# A nanobody against plasmid stabilization system protein ParE

Target, ParE from Flavobacterium: MKEFKLIISRKAENQIEEVFLNYNLISDKVADNFLIQLYNCFNSINKNPTIFQVFKTHFRQVPIKKYPYLVIYSIENKNTIIILSVFHTSRDPSKKLR

Starting nanobody, numbered sequentially along the chain: QVKLEESGGGLVQAGGSLRLSCAASERYIRYVDMAWFRQAPGAEREFVAVIGGDDGRAYYADSVKGRFTISRDNAKVTVYLQMNNLKREDTAVYFCAVLRLSGEYGVPEDYRYWGQGTQVTVSS

Here is the predicted structure of the unmutated complex.
Amino acid sequence: MKEFKLIISRKAENQIEEVFLNYNLISDKVADNFLIQLYNCFNSINKNPTIFQVFKTHFRQVPIKKYPYLVIYSIENKNTIIILSVFHTSRDPSKKLR
Amino acid sequence: QVKLEESGGGLVQAGGSLRLSCAASERYIRYVDMAWFRQAPGAEREFVAVIGGDDGRAYYADSVKGRFTISRDNAKVTVYLQMNNLKREDTAVYFCAVLRLSGEYGVPEDYRYWGQGTQVTVSS
């Protein structure tokens, strides 16, 4: 069974922390559940990285269950998944990678 | 934004014990890997121990294995380093640090946040 190396970009890491801190101002439980759903999403990507929706040719997106965020990622070098962004679905789509 | 504050350092005789604490300012820290490094005068920072945020597994440098124990209390958002059977070679400034997501624990450049350090001095 093929296992992928999952790398979280510095941009995505900063976004994850920001989203958590913002939810934590509202509710500890909402913030904690955001991370649970995010990591479930990472696990799903790692299991089957090629099945999720492609956008802009070689980038893929997966919605985070119950939250208005998408995980944006690419598959590099046959066996590496790079988590590029955690993007709010209400924002301008042109900013998914910026 | 995240602040780390070490405490518990001091002067101790060889063979003695100390417990270091690293308090974090944000609950987010409960979910990330945390490590202790140390730096003797004129040396580079040396990895000591790391504890995982998701699984609580601990890993140690060979030089401290069996003598030091890293642990965390998520309710207090605090990481500890219990140091037993201290040796003169353990004298250093000890730093806690937060590992970047997907970072390698022995690589100082993969750490995102650092504390100010606490001095540990082991006398003979």

All structures and binding effects here are computed estimates, and none has been tested by experiment.

## Position 26 and the start of CDR3

Q: In the computational model, does E26F tighten or loosen the complex with the target?

A: It loosens the modelled complex greatly. E26, in the binder's CDR1, rests against target L21. Phenylalanine might seem a natural partner for leucine, but the variant has no reliably predicted pose, and the contacts do not explain why. The starting design remains the running best.

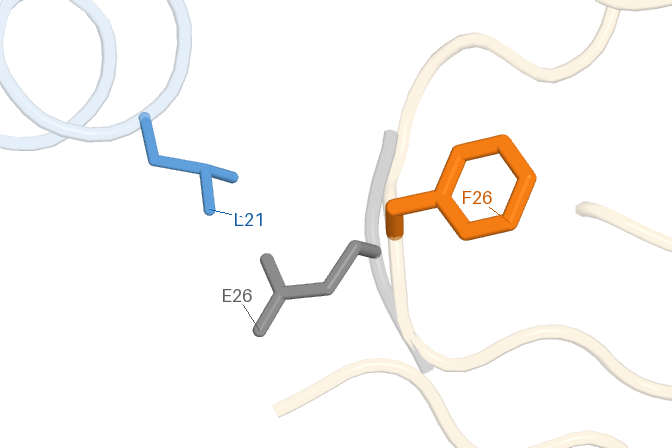
E26F is overlaid on the earlier pose near target L21, with the old side chain gray, the new one orange and the target blue. Each close-up shows one of several predicted models, with close polar atoms joined by dashes; only those that persist from model to model count as bonds in the text.

Q: Is L99F/L101M predicted to compromise recognition of the target?

A: Yes, predicted recognition suffers, and the pair is dropped. In CDR3, L99 only grazes target E13, while L101 packs against target I8 and E13 and hydrogen-bonds to E13 through its backbone. The variant's placement is uncertain, and either mutation could be responsible.

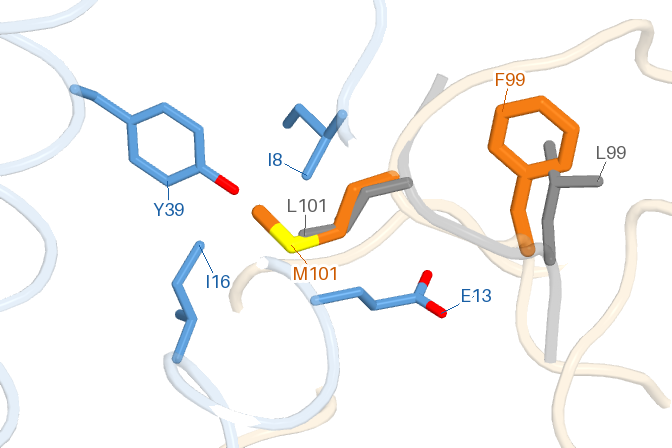
L99F and L101M are shown with target I8, E13, I16 and Y39.

Q: What would you expect if R100G/L101K/S102G were applied to the binder?

A: Expect much weaker binding, so the running best stands. Besides replacing L101, this removes binder R100, which lies against the like-charged target R10, and S102, which touches target I7 and hydrogen-bonds to the I8 backbone. No dependable pose emerges. The glycines may make the loop too flexible, or lysine may suit nonpolar I8 poorly.

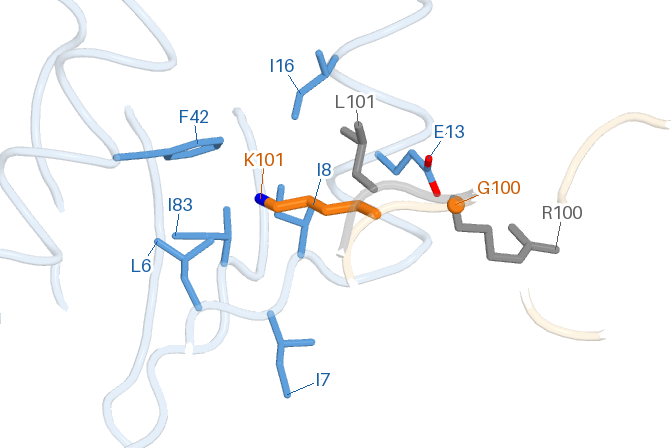
R100G and L101K are overlaid on the earlier pose with target L6, I7, I8, E13, I16, F42 and I83.

Q: Relative to the running best, is E26I/R100K/L101P predicted to bind more tightly or more loosely?

A: Far more loosely in the model, and it is discarded. The original residues touch target L21, R10, I8 and E13, whereas their replacements cannot be placed with confidence. Proline lacks a backbone NH and could disrupt the hydrogen bond to E13, though this trial does not isolate it.

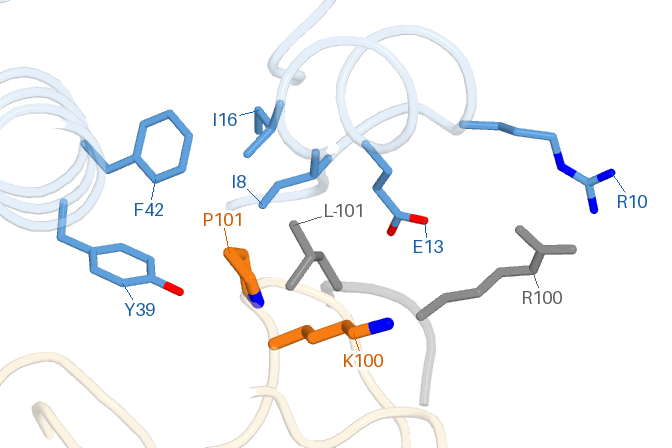
R100K and L101P are shown with target I8, R10, E13, I16, Y39 and F42.

## The far ends of CDR1 and CDR3

Q: After V32N/E109S/Y113T, does predicted binding go down?

A: No, predicted binding goes up, and this becomes the running best. Binder V32 has no steady contact, but N32 hydrogen-bonds to target E13. S109 gives up a glancing contact with target R10, and T113 loses the tyrosine's packing and hydrogen bond with target E17.

Elsewhere, binder Y28, R30 and Y31 gain packing against target L21, L35 and Y39, respectively. Binder E26 eases away from target L21, and Y31 loses its packing with target F20 and its hydrogen bond to D32. Pairing an amide with the E13 carboxylate plausibly helps, but the credit belongs to the set.

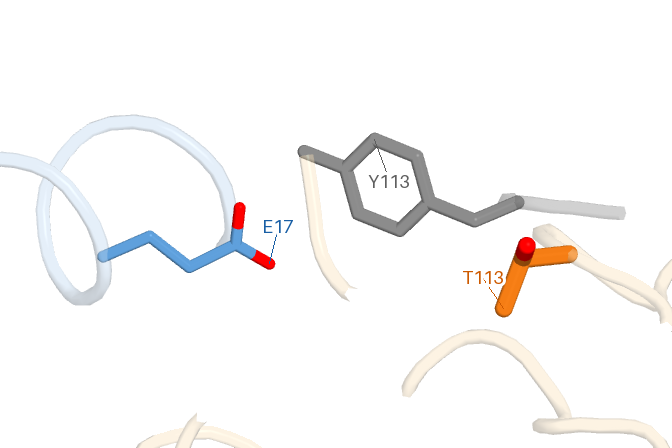
Y113T is shown with target E17.

Q: In the model, does D110Q tighten or loosen the complex?

A: Neither; the modelled complex is about as stable as before, and D110 stays. Neither side chain makes steady contact with the target, which may be why removing the charge matters little.

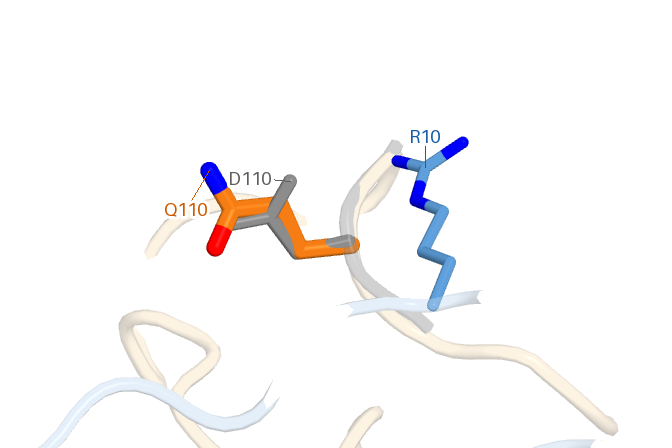
D110Q is shown with target R10.

## Loop residues facing the target's helices

Q: Is Y31L/L101G predicted to compromise recognition?

A: Yes, predicted recognition is severely compromised, and neither mutation is kept. Binder L31 still packs against target L35 and Y39, but G101 merely brushes target L6 and I8, without leucine's packing or the backbone hydrogen bond to E13.

The pose shifts. Binder Y28 and S102 gain hydrogen bonds to target E17 and L6, and binder D110 forms a salt bridge with target K5. Binder Y28 leaves target L21, N32 loses its bond to target E13, and R100 moves away from target R10. The new polar contacts apparently cannot make up for the losses.

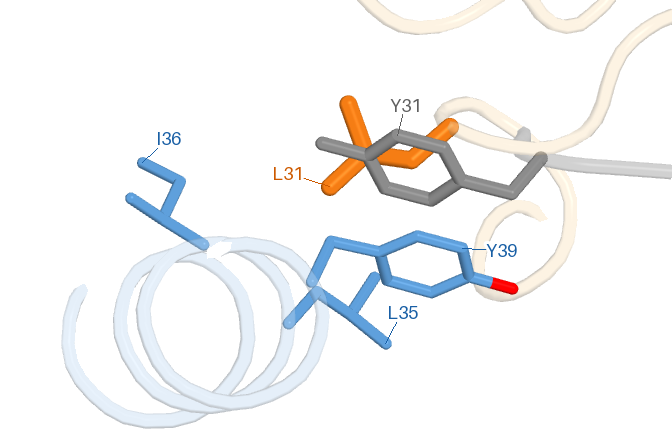
Y31L is shown with target L35, I36 and Y39.

Q: What would you expect if R27N/R100Y were tested against the target?

A: Expect far weaker binding, so both arginines stay. Binder R27 forms salt bridges with target D28 and D32, hydrogen-bonds to N24 and packs against F20 and D28, while binder R100 lies against target R10. The variant has no trustworthy pose. Short, neutral asparagine cannot supply those salt bridges, a likely cost, although R100Y may also contribute.

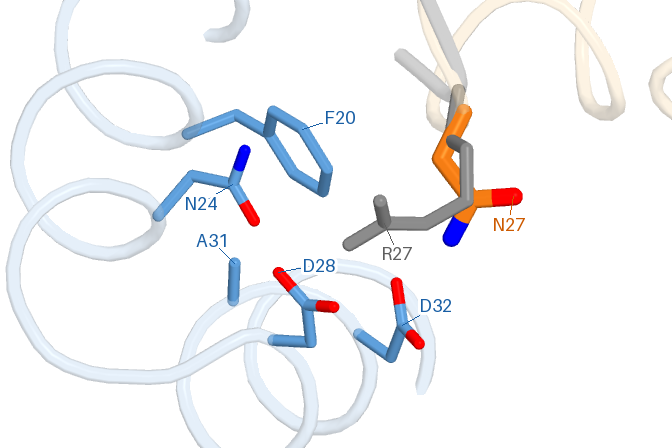
R27N is overlaid on the earlier pose with target F20, N24, D28, A31 and D32.

Q: Compared with the running best, is R100I/L101Y a tighter or a looser binder in the model?

A: A much looser one by prediction, and it is set aside. Isoleucine removes the positive charge beside target R10, while tyrosine puts a larger ring where leucine meets target I8 and E13. The model finds no convincing arrangement, so any relief of repulsion seems to be outweighed.

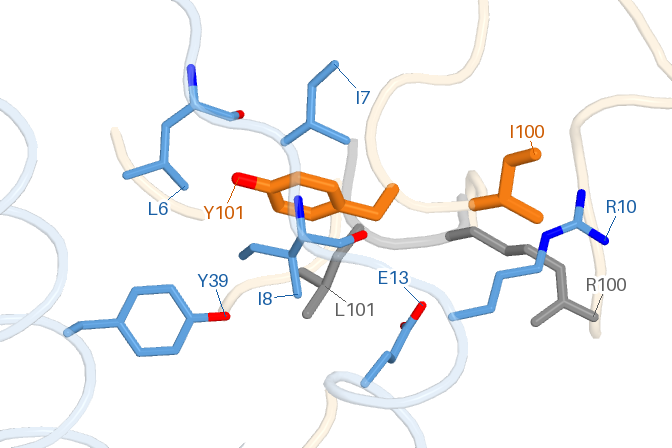
R100I and L101Y are overlaid on the earlier pose with target L6, I7, I8, R10, E13 and Y39.

Q: Does predicted binding fall after N32S?

A: Yes, it is predicted to fall sharply, and N32 is retained. This binder asparagine hydrogen-bonds to target E13, and with serine the pose becomes uncertain. Serine can also donate a hydrogen bond but may be too short to reach, while the original valine has no side-chain donor.

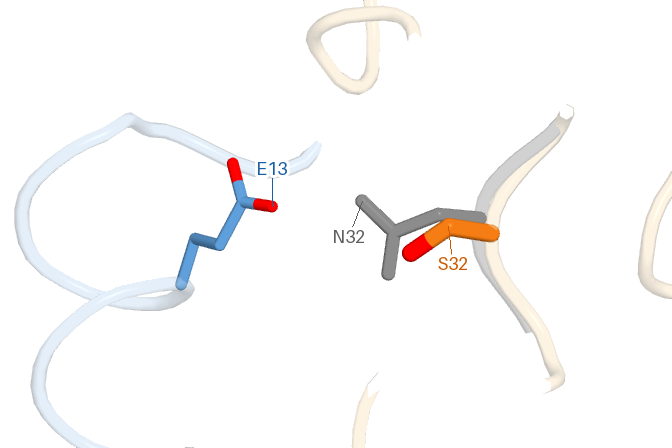
N32S is overlaid on the earlier pose with target E13.

Q: Does E26Y/Y31W/L101N tighten or loosen the modelled complex?

A: It loosens the modelled complex greatly, leaving the running best unchanged. Beforehand, binder E26 skims target L21, Y31 sits against target L35 and Y39, and L101 meets target I8 and E13. Afterward, no contacts can be reliably assigned. Bulkier CDR1 residues or a polar side chain beside I8 could each be at fault.

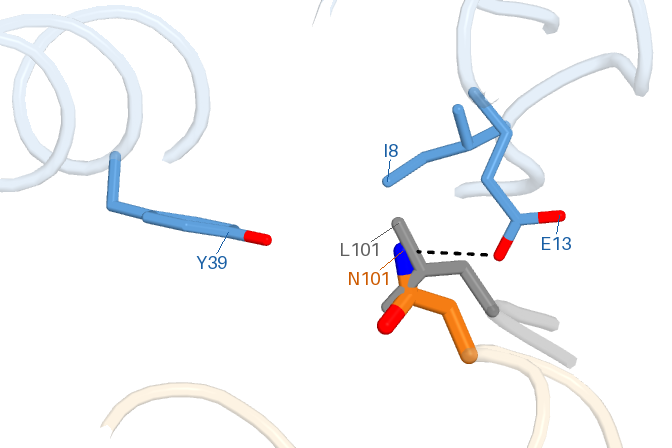
L101N is shown with target I8, E13 and Y39.

## CDR2 and the middle of CDR3

Q: Is E104D predicted to compromise recognition?

A: No, predicted recognition improves, and D104 is carried forward. The binder's side chain shortens but keeps its charge, and neither version touches the target steadily. Elsewhere, binder R30 loses its packing against target L35. These contacts do not explain the gain.

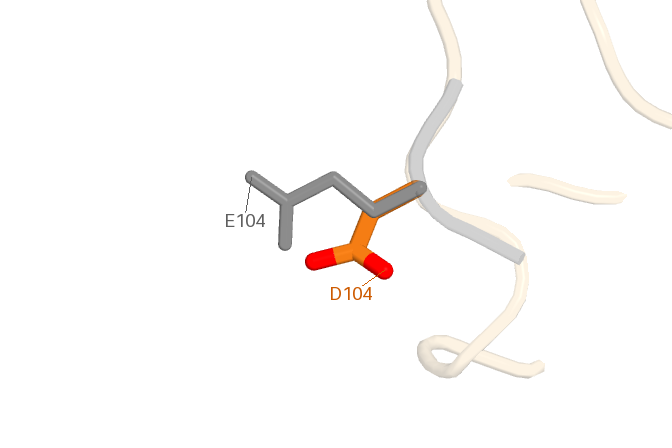
E104D is shown with no target residue close enough to draw.

Q: What would you expect from adding G53W/P108E?

A: Expect stronger binding, probably, and both mutations join the running best. In CDR2, G53 has no steady contact, whereas W53 packs against target Y39. Binder position 108 makes no lasting contact before or after.

CDR1 adjusts too. Y31 trades target Y39 for F20, Y28 trades target L21 for L35, and R27 leaves target F20 while gaining a hydrogen bond to the D28 backbone. The new aromatic packing is a plausible cause, but an indirect effect of P108E cannot be excluded.

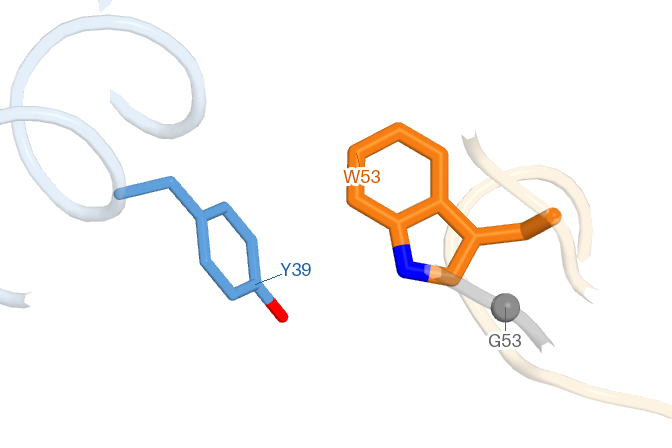
G53W is shown with target Y39.

## CDR3 beside the target's strand

Q: Relative to the running best, is L101W predicted to be a tighter or a looser binder?

A: Far looser in the model, so leucine stays. Binder L101 fits against target I8 and E13, with its backbone bonded to E13, while the tryptophan variant cannot be placed reliably. Both residues are hydrophobic, which suggests that size and shape matter here.

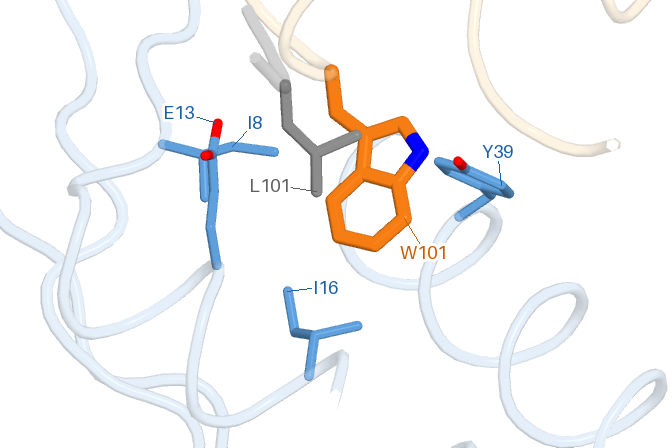
L101W is shown with target I8, E13, I16 and Y39.

Q: After S102A, does predicted binding go down?

A: Yes, predicted binding drops steeply, and serine is kept. Binder S102 packs against target I7 and I8 and hydrogen-bonds to the I8 backbone. Alanine lacks only the hydroxyl yet leaves the pose in doubt, suggesting that this bond helps fasten CDR3 to the strand.

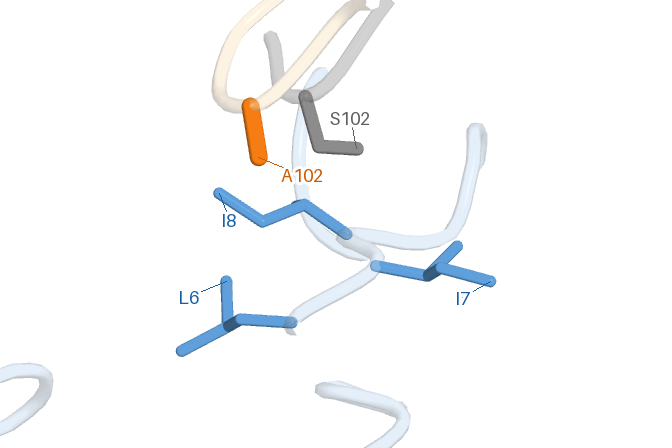
S102A is shown with target L6, I7 and I8.

Q: In the model, does R100Q tighten or loosen the complex?

A: It loosens the modelled complex greatly and is not adopted. Binder R100 is still near the positive target R10, but in the running best it also packs against target E13 and forms a salt bridge with it. Neutral glutamine gives no dependable pose, so the attraction to E13 may outweigh the repulsion from R10.

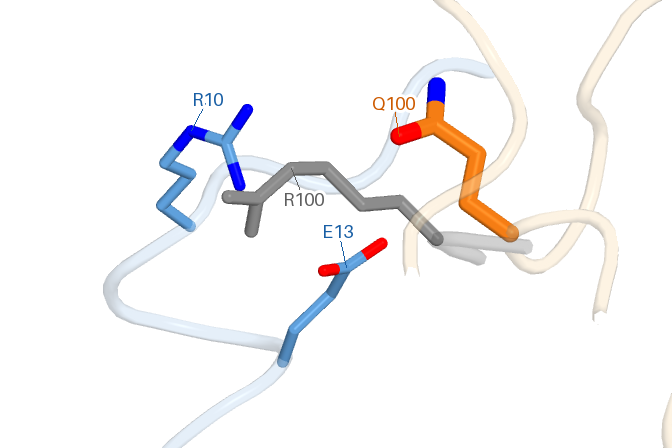
R100Q is shown with target R10 and E13.

## The whole interface

The overall best design carries V32N/G53W/E104D/P108E/E109S/Y113T and is predicted to bind far better than the starting nanobody.

Its sequence: QVKLEESGGGLVQAGGSLRLSCAASERYIRYNDMAWFRQAPGAEREFVAVIGWDDGRAYYADSVKGRFTISRDNAKVTVYLQMNNLKREDTAVYFCAVLRLSGDYGVESDYRTWGQGTQVTVSS

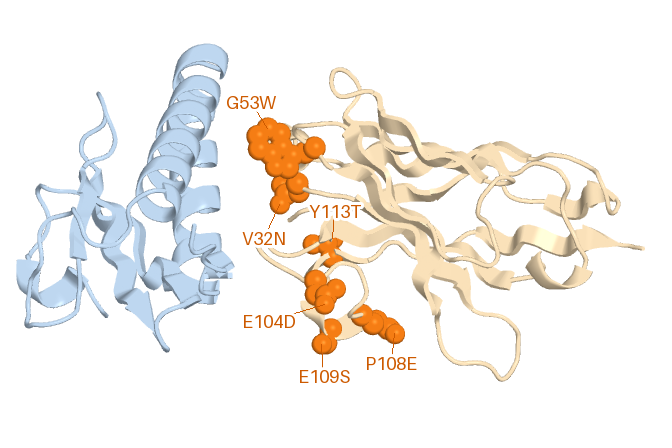
The final complex shows the target in pale blue and the binder in pale orange, with side chains that differ from the start as orange spheres.

Along the target's helices, the predictions favor positive charge opposite acidic residues and aromatic rings against nonpolar surface. Binder R27 pairs with target D28 and D32, R100 with target E13, and R112 with target E13 and E17. Binder Y28 and Y31 cover target F20 and L35, while W53 meets target Y39. Support for Y28 and R112 comes from contacts alone, since no trial changes them.

Near the target's strand and E13, the predictions favor a medium-sized aliphatic leucine at binder position 101, a serine hydroxyl at 102 and an asparagine amide at 32, although N32 is not among the final model's main contacts. They disfavor a bulky ring at 101, loss of the hydroxyl at 102, shortening N32 to serine, and neutralizing R100 merely because a like charge lies nearby.